The target is the DUF4806 domain-containing protein from Photinus pyralis, or possibly one domain of it.

Target sequence: MITIADLLLRLTRKQELLQLVVTDIKESLIKMETVLLRNHQVDVETGDAESISLKFNLPIDGVEKLKEFEAYFIENEKAFKKAVHEVSQLGGKHLYDFIYRAGRKLITNSFASKFSYLGKRQKESFKILKMNNLLIESAMHLHKQATVKDVEVEISKWLKRAAERAKNEKE

Starting binder: SSLEEELDEVYNRAKYAVTILAIWIEKMEKKMADGGGEGDEEEKEQLALFKKLAAKAKELMAAIDEIQ

Structure prediction before any mutation:
């Protein structure tokens, strides 16, 4: 005879097994992405001197420019490392000041308002973008004592206020 | 919950993969068309692989949508 308590225990165990399977699928997807990105790398010489601001006509204001930005830096790791150094030169005494300067350079406030860090409440995920990796690596290059988590917190705060900043620009 | 957070992350990564694969597929198809529509067998196999991976990522997104 199956009791209600037995049914609840079975459901709990099935949920735990599903979480393990989902975690395994996630890790396999990340490995697959890594293999695909490694095999699609474009051979880019270090002589490309064009700044990212000119190359992409920063700040990015829409989905199509973002897609081009993302694909380029996924394909070109040497170009990405040069961009880290370029963005880190924007400076800032504090981590939040740097994120403000770098963020406004890379993406418009109006477009940034379409994102949240994790992609909740029907917003796009910023965390998974190459642009996010660029911000984190640039911030840590400039602020050697900052952790990845410190930078993530500041990026999340900056994203949450994007709609407010966009409204203030119209006045 | 931890399971819901894991499903959200898988969904977002699959969506991102579909976006990047679509860009690569379009570039490869244009390159092959500009070269007279002929690529070597390795390029054809890579294009087919990208298309299969994009389709599987879309199926995963749909499955997650049905769970939630």
């Amino acid at each position: 005879m199956i009791t209600i308590a037995d049914l609840l225990l079975r459901l709990t165990r099935k949920q735990e097994l599903l979480q393990l399977v989902v975690t395994d699928i996630k890790e396999s997807l990340i490995k697959m992405e890594t293999v695909l990105l490694r095999n699609h790398q474009v051979d880019v010489e270090t002589g490309d001197a064009e700044s990212i601001s000119l190359k992409f006509n920063l700040p990015i204001d829409g989905v199509e420019k973002l897609k081009e930005f993302e694909a380029y830096f996924i394909e070109n790791e040497k170009a990405f490392k040069k961009a880290v150094h370029e963005v880190s030169q924007l400076g800032g005494k504090h981590l939040y000041d740097f994120i403000y300067r770098a963020g406004r350079k890379l993406i418009t406030n109006s477009f940034a308002s379409k994102f949240s860090y994790l992609g909740k409440r029907q917003k796009e995920s910023f965390k998974i973008l190459k642009m996010n990796n660029l911000l984190i690596e640039s911030a840590m290059h400039l602020h050697k004592q900052a952790t990845v988590k410190d930078v993530e917190v500041e990026i999340s705060k900056w994203l949450k206020r994007a709609a407010e900043r966009a409204k203030n620009e119209k006045e | 919950s931890s399971l819901e957070e894991e499903l959200d992350e898988v969904y977002n990564r699959a969506k991102y993969a579909v976006t990047i694969l679509a860009i690569w597929i379009e570039k490869m198809e244009k390159k092959m068309a500009d070269g007279g529509g002929e690529g070597d067998e390795e390029e054809k196999e890579q294009l087919a692989l990208f298309k299969k991976l994009a389709a599987k990522a879309k199926e995963l997104m749909a499955a997650i949508d049905e769970i939630q």

All structures and outcomes here are computed predictions, untested by experiment.

## Step 1: E9L

What does E9L do in the binder's first helix?

Prediction: It scores below the starting design, which remains the parent. E9 forms a salt bridge with target K26, and with leucine the model cannot place the binder reliably. Losing that charge pair may be the cause.

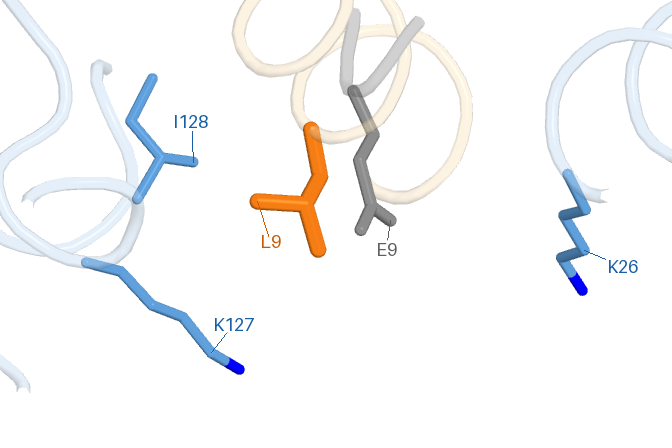
E9L near target K26, with the old side chain gray, the new one orange and target residues blue. These views use one predicted model apiece and draw its polar contacts as dashes; the text counts only contacts that most of the models share.

## Step 2: K15Y and I20F

How do two aromatic swaps, K15Y and I20F, fare?

Prediction: The effect is negative, so both are dropped. In the parent, K15 pairs with target E124 and I20 rests against target I74. The variant's placement is uncertain, and either lost charge or added bulk could be responsible.

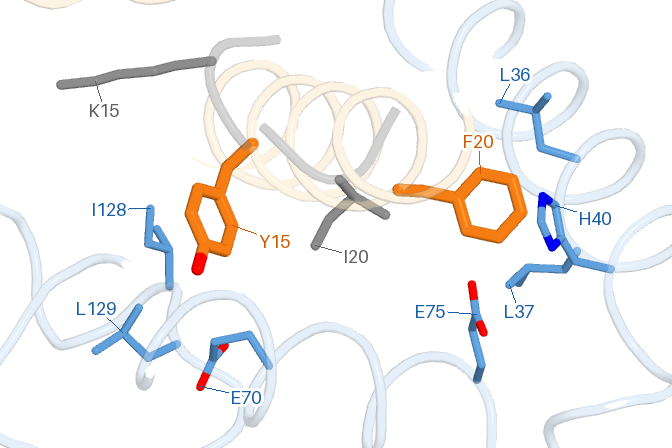
I20F and K15Y, with target residues including L36, E70 and I128.

## Step 3: N12Y and I23H

What about N12Y with I23H?

Prediction: A weaker binder is expected, and the parent stays. N12 lies against target S125, and I23 against target K67 and A71. No dependable arrangement emerges with the two rings, so neither can be singled out.

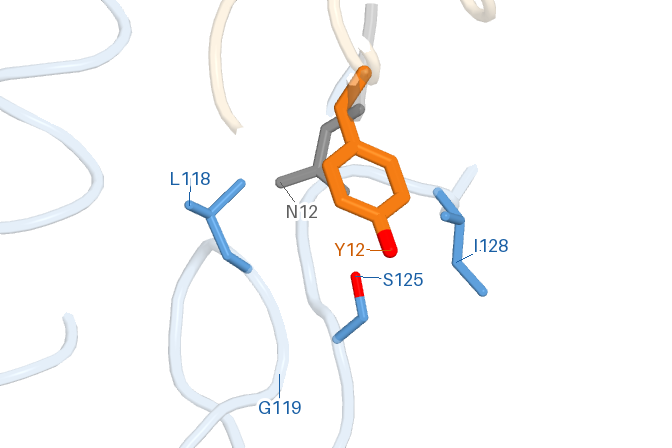
N12Y beside target L118, G119, S125 and I128.

## Step 4: T19D and L53E

What happens with one new acid on each helix, T19D and L53E?

Prediction: Affinity is predicted to increase, and this becomes the parent. D19 keeps threonine's contact with target K67 and adds a salt bridge to it. E53 only grazes target M32, whereas leucine sat against both M32 and L36. The new charge pair is a plausible benefit, but the swaps are not tested separately.

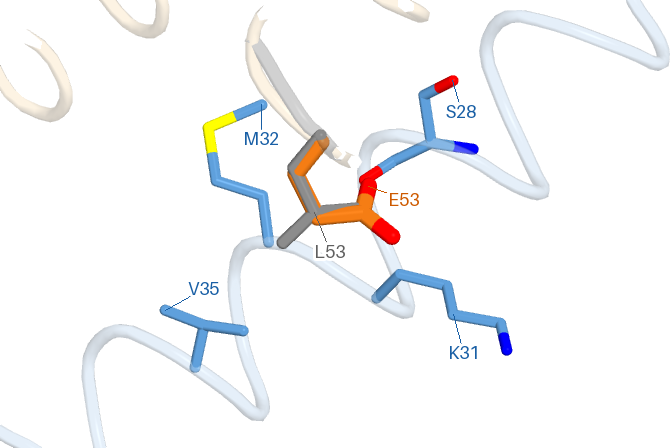
L53E near target S28, K31 and M32, with the old binder overlaid on the new pose.

## Step 5: N12Y

How does N12Y do alone?

Prediction: It scores below the parent and is set aside. Asparagine touches target S125, while tyrosine also reaches target G119 and E124 and hydrogen bonds to the backbone of K120 and K123. Meanwhile, binder E5 loses its salt bridge with target K120. That loss may outweigh the ring's wider reach.

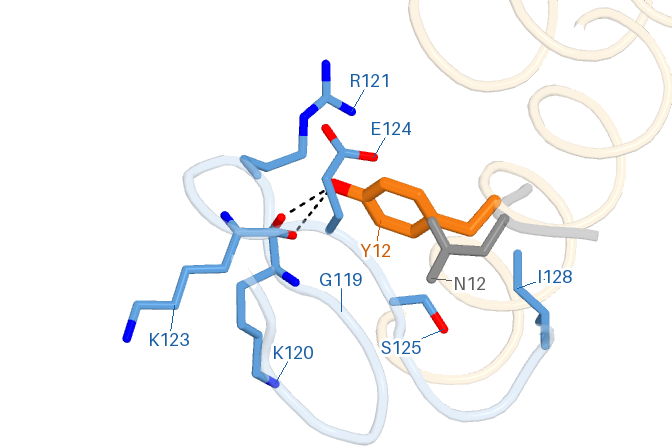
N12Y with the target stretch from G119 to S125.

## Step 6: Y16S and F50S

What if two rings give way to serine, through Y16S and F50S?

Prediction: The effect is strongly negative, and neither is kept. Y16 hydrogen bonds to target E70 and nestles against I74, I128 and L129, while F50 has no consistent target contact in this parent. The variant cannot be placed with confidence. Emptying the Y16 site is the likelier cause, though F50 may also support the fold.

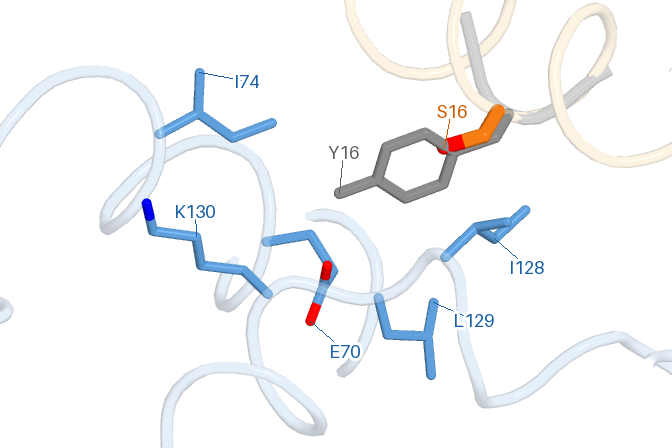
Y16S near target E70, I74, I128 and L129, with the variant overlaid on the parent's pose.

## Step 7: W24F

What does the smaller ring of W24F do in the first helix?

Prediction: This is expected to be a stronger binder, and it takes over as parent. Tryptophan lies against target I74 and E75. Phenylalanine keeps both and adds target H40 and A71, suggesting that a single ring settles more comfortably here.

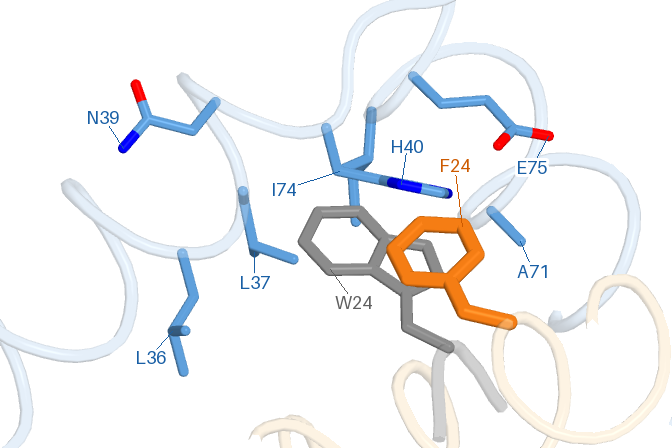
W24F among target residues including H40, A71, I74 and E75.

## Step 8: L21A

What comes of trimming the first helix with L21A?

Prediction: The effect is positive, and the swap is carried forward. Leucine has no lasting target contact, and alanine just brushes target M32. Elsewhere, binder L7 gains target L18, V10 gains target V22, and N12 hydrogen bonds to the backbone of target L118. Binder L3 loses target L18, and D19 loses its salt bridge with target K67. Removing bulk may let the helix reseat.

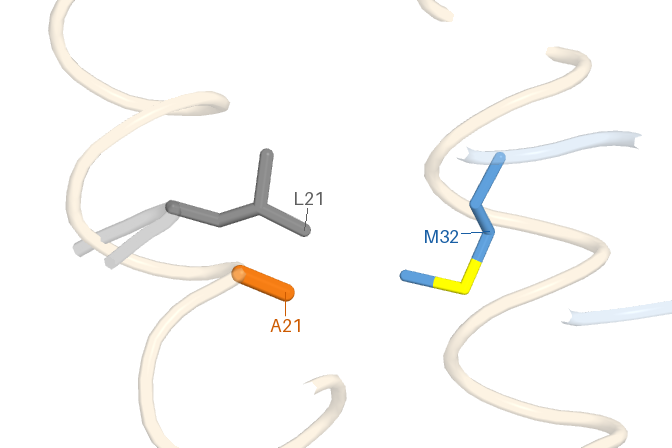
L21A beside target M32.

## Step 9: L3K and D19G

How do L3K and D19G, both in the first helix, compare with the parent?

Prediction: They score above it, making a new parent. L3 lies against target Q15, whereas K3 only skims target Q19. D19 has little remaining contact with target K67, but G19 hydrogen bonds to it through the backbone. Binder I20 also moves from target E70 and A71 to K67. Glycine may allow a closer approach, though neither swap can claim the gain alone.

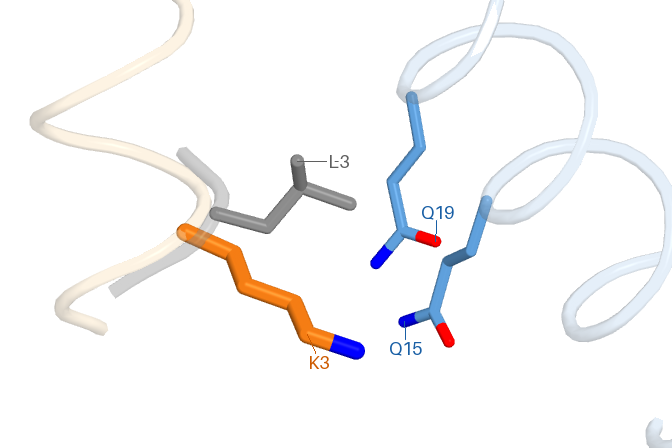
L3K near target Q15 and Q19.

## Step 10: F24W

What happens when F24W restores tryptophan in this parent?

Prediction: Affinity is predicted to decrease sharply, so phenylalanine stays. F24 touches target L36, A71, I74 and E75, while tryptophan retains only L36 and I74. Although binder A14 gains target L29, the result agrees with step 7: the larger ring seems a poorer fit.

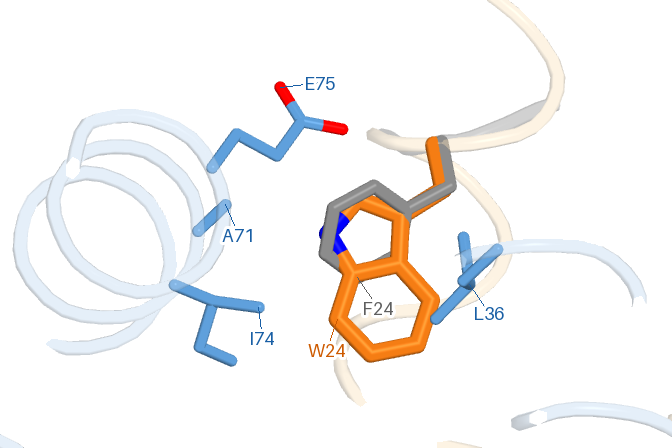
F24W with target L36, A71, I74 and E75.

## Step 11: A54K

What does A54K do in the second helix?

Prediction: It scores far below the parent and is discarded. Alanine sits against target M32, but lysine finds no regular partner. Binder E6 and V10 lose their packing against target K26, and G19 loses its hydrogen bond, though I20 gains target E70 and I74. A long, charged side chain probably suits this close, nonpolar spot poorly.

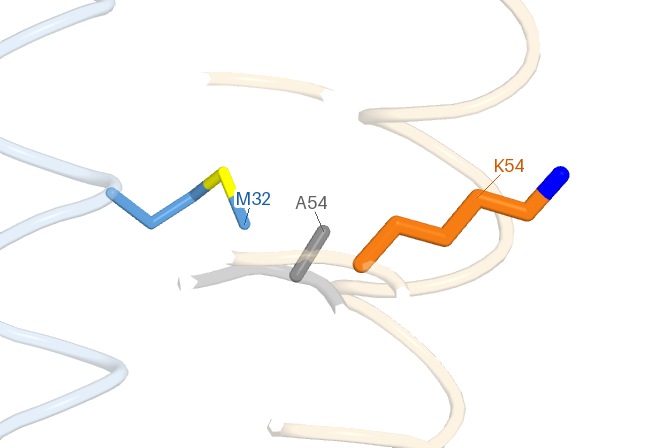
A54K beside target M32.

## Step 12: A54P

And A54P at the same position?

Prediction: A much weaker binder is expected, so alanine remains. Proline preserves the contact with target M32, but binder R13 moves from target I128 to L29 and E33, and G19 and I20 lose target K67. Proline lacks the backbone hydrogen that a helix uses for bonding, so it may distort the second helix and disturb the first.

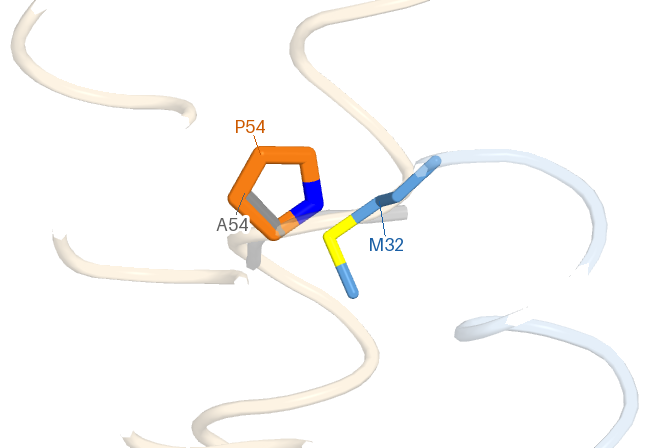
A54P beside target M32.

## Step 13: R13F

How does R13F fare in the first helix?

Prediction: The effect is heavily negative, leaving the parent unchanged. Arginine lies against target I128, and phenylalanine adds target I25 and K26. However, the binder moves, breaking its E6 salt bridge with target K26 and its L7 contact with target V22. The ring may gain its new neighbors by pulling the helix out of position.

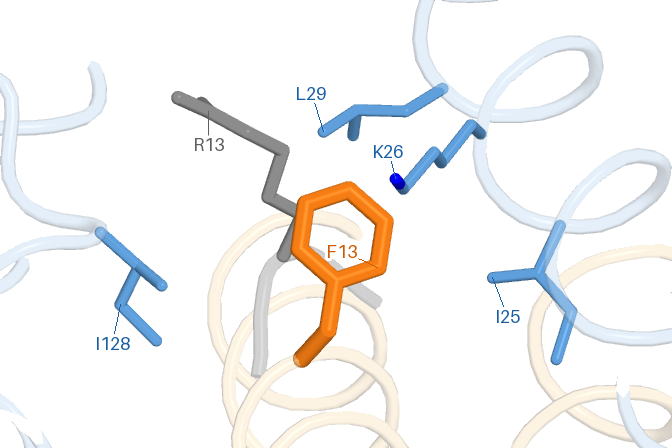
R13F among target I25, K26, L29 and I128.

## Step 14: Y11N and K15N

What follows from two asparagines, Y11N and K15N?

Prediction: The pair scores well below the parent and is dropped. Y11 has no persistent target contact, while K15 forms the salt bridge with target E124. The variant's position is unreliable. As in step 2, removing that charge is a suspect, but a second swap clouds the picture.

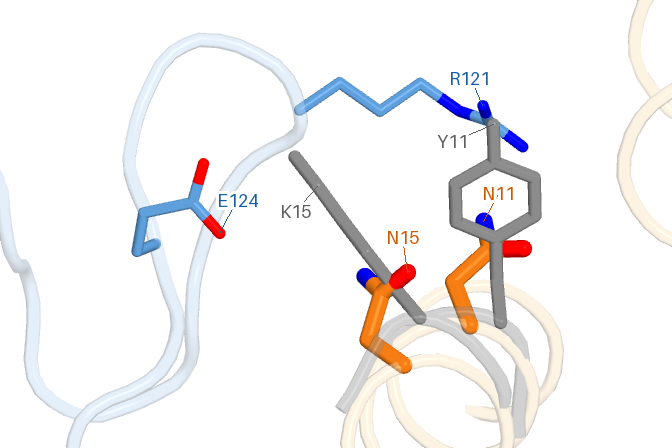
K15N and Y11N near target R121 and E124, with the variant overlaid on the parent's pose.

## Step 15: K15E and Y16W

What about the neighboring swaps K15E and Y16W?

Prediction: A steep decrease in affinity is predicted, and the parent stands. The binder relocates: E15 pairs with target K105 instead of E124, and W16 leaves tyrosine's site around target E70 and I128 for S53, E86 and K105. Repulsion from target E124, an oversized ring, or both could drive the move.

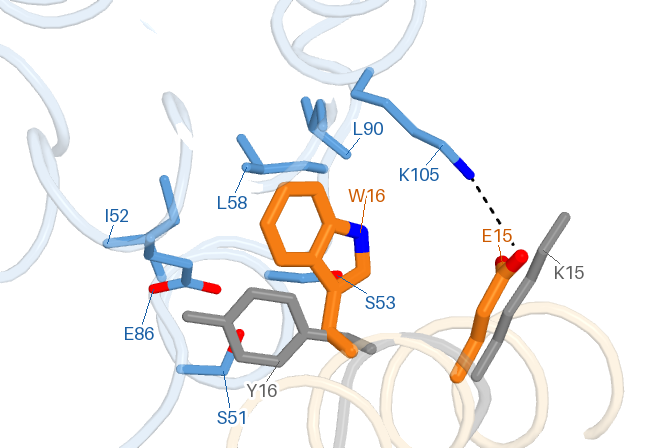
Y16W and K15E near target S53, E86 and K105, with the old binder overlaid on the new pose.

## Step 16: R13L

What does a nonaromatic hydrophobe do, with R13L?

Prediction: It scores far below the parent, so arginine is retained. Like phenylalanine, leucine adds target I25 and K26 to the I128 contact, and the binder slides, again losing its E6 and L7 contacts with target K26 and V22. The shared problem may be the loss of arginine's long, charged side chain rather than ring bulk.

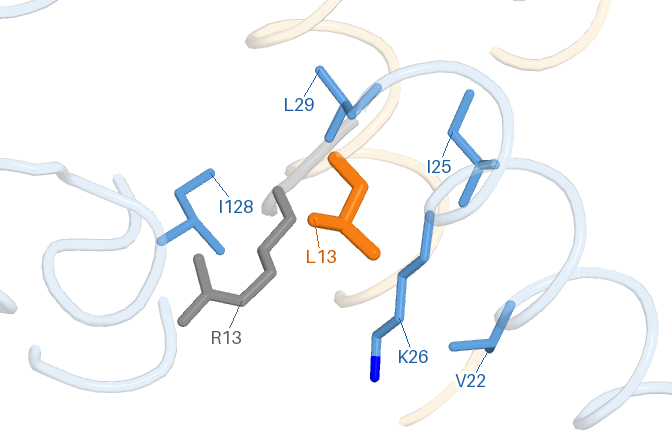
R13L with target residues including I25, K26 and I128.

## Step 17: A21Y and L60Y

How does a tyrosine on each helix, A21Y with L60Y, turn out?

Prediction: This is expected to be a far weaker binder, and neither swap survives. Where alanine grazed target M32, Y21 presses against it and hydrogen bonds to target S28. Y60 keeps leucine's contacts with target V21 and I25 and hydrogen bonds to D24. But the binder is displaced, and its E6 loses target K26. The added bulk may outweigh the new bonds.

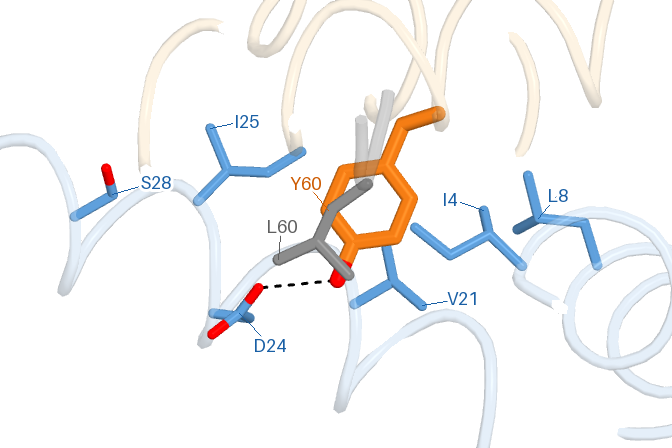
L60Y with target residues including V21, D24 and I25.

## Step 18: A14Y

What does A14Y do in the first helix?

Prediction: The effect is strongly negative, and alanine stays. A14 lightly touches target I25 and L29, whereas tyrosine meets target L18 in a different binding arrangement. The original one probably has no room for the ring.

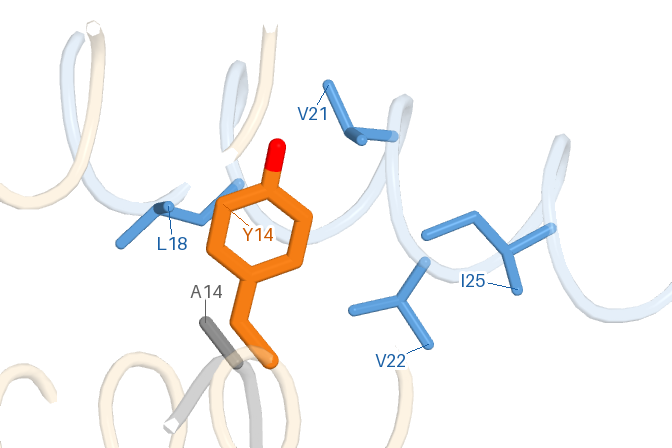
A14Y near target L18, V21, V22 and I25, with the old binder overlaid on the new pose.

## What this target wants

The best design comes from step 9 and carries L3K, T19G, L21A, W24F and L53E. It scores far above the start, with a confidently modelled interface.

Final binder: SSKEEELDEVYNRAKYAVGIAAIFIEKMEKKMADGGGEGDEEEKEQLALFKKEAAKAKELMAAIDEIQ

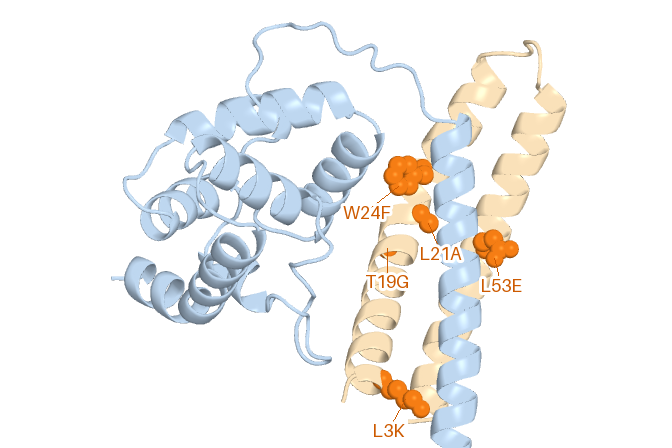
The final complex, with the target pale blue, the binder pale orange and side chains that differ from the start as orange spheres.

On the binder's first helix, the predictions favor tyrosine at 16, bonded to target E70 and set against I74, I128 and L129, and phenylalanine at 24, among target L36, A71, I74 and E75. Binder E6, K15 and K27 supply opposite charges for target K26, E124 and E75. Arginine is preferred at 13 and asparagine at 12, while G19 meets target K67 through its backbone.

Nonpolar binder residues follow the target's long helix: L7 and V10 on the first helix, and F50, A54, L60, I64 and I67 on the second. Binder E53 ends up paired with target K31 and hydrogen bonded to S28. Many of these positions are never varied alone, so their support is mainly structural.

The predictions favor keeping binder positions 14, 21 and 54 small, and avoiding tryptophan at 24, hydrophobic replacements at 9 and 13, and proline at 54. Extra contact at one position repeatedly fails to help when it unsettles the rest of the interface.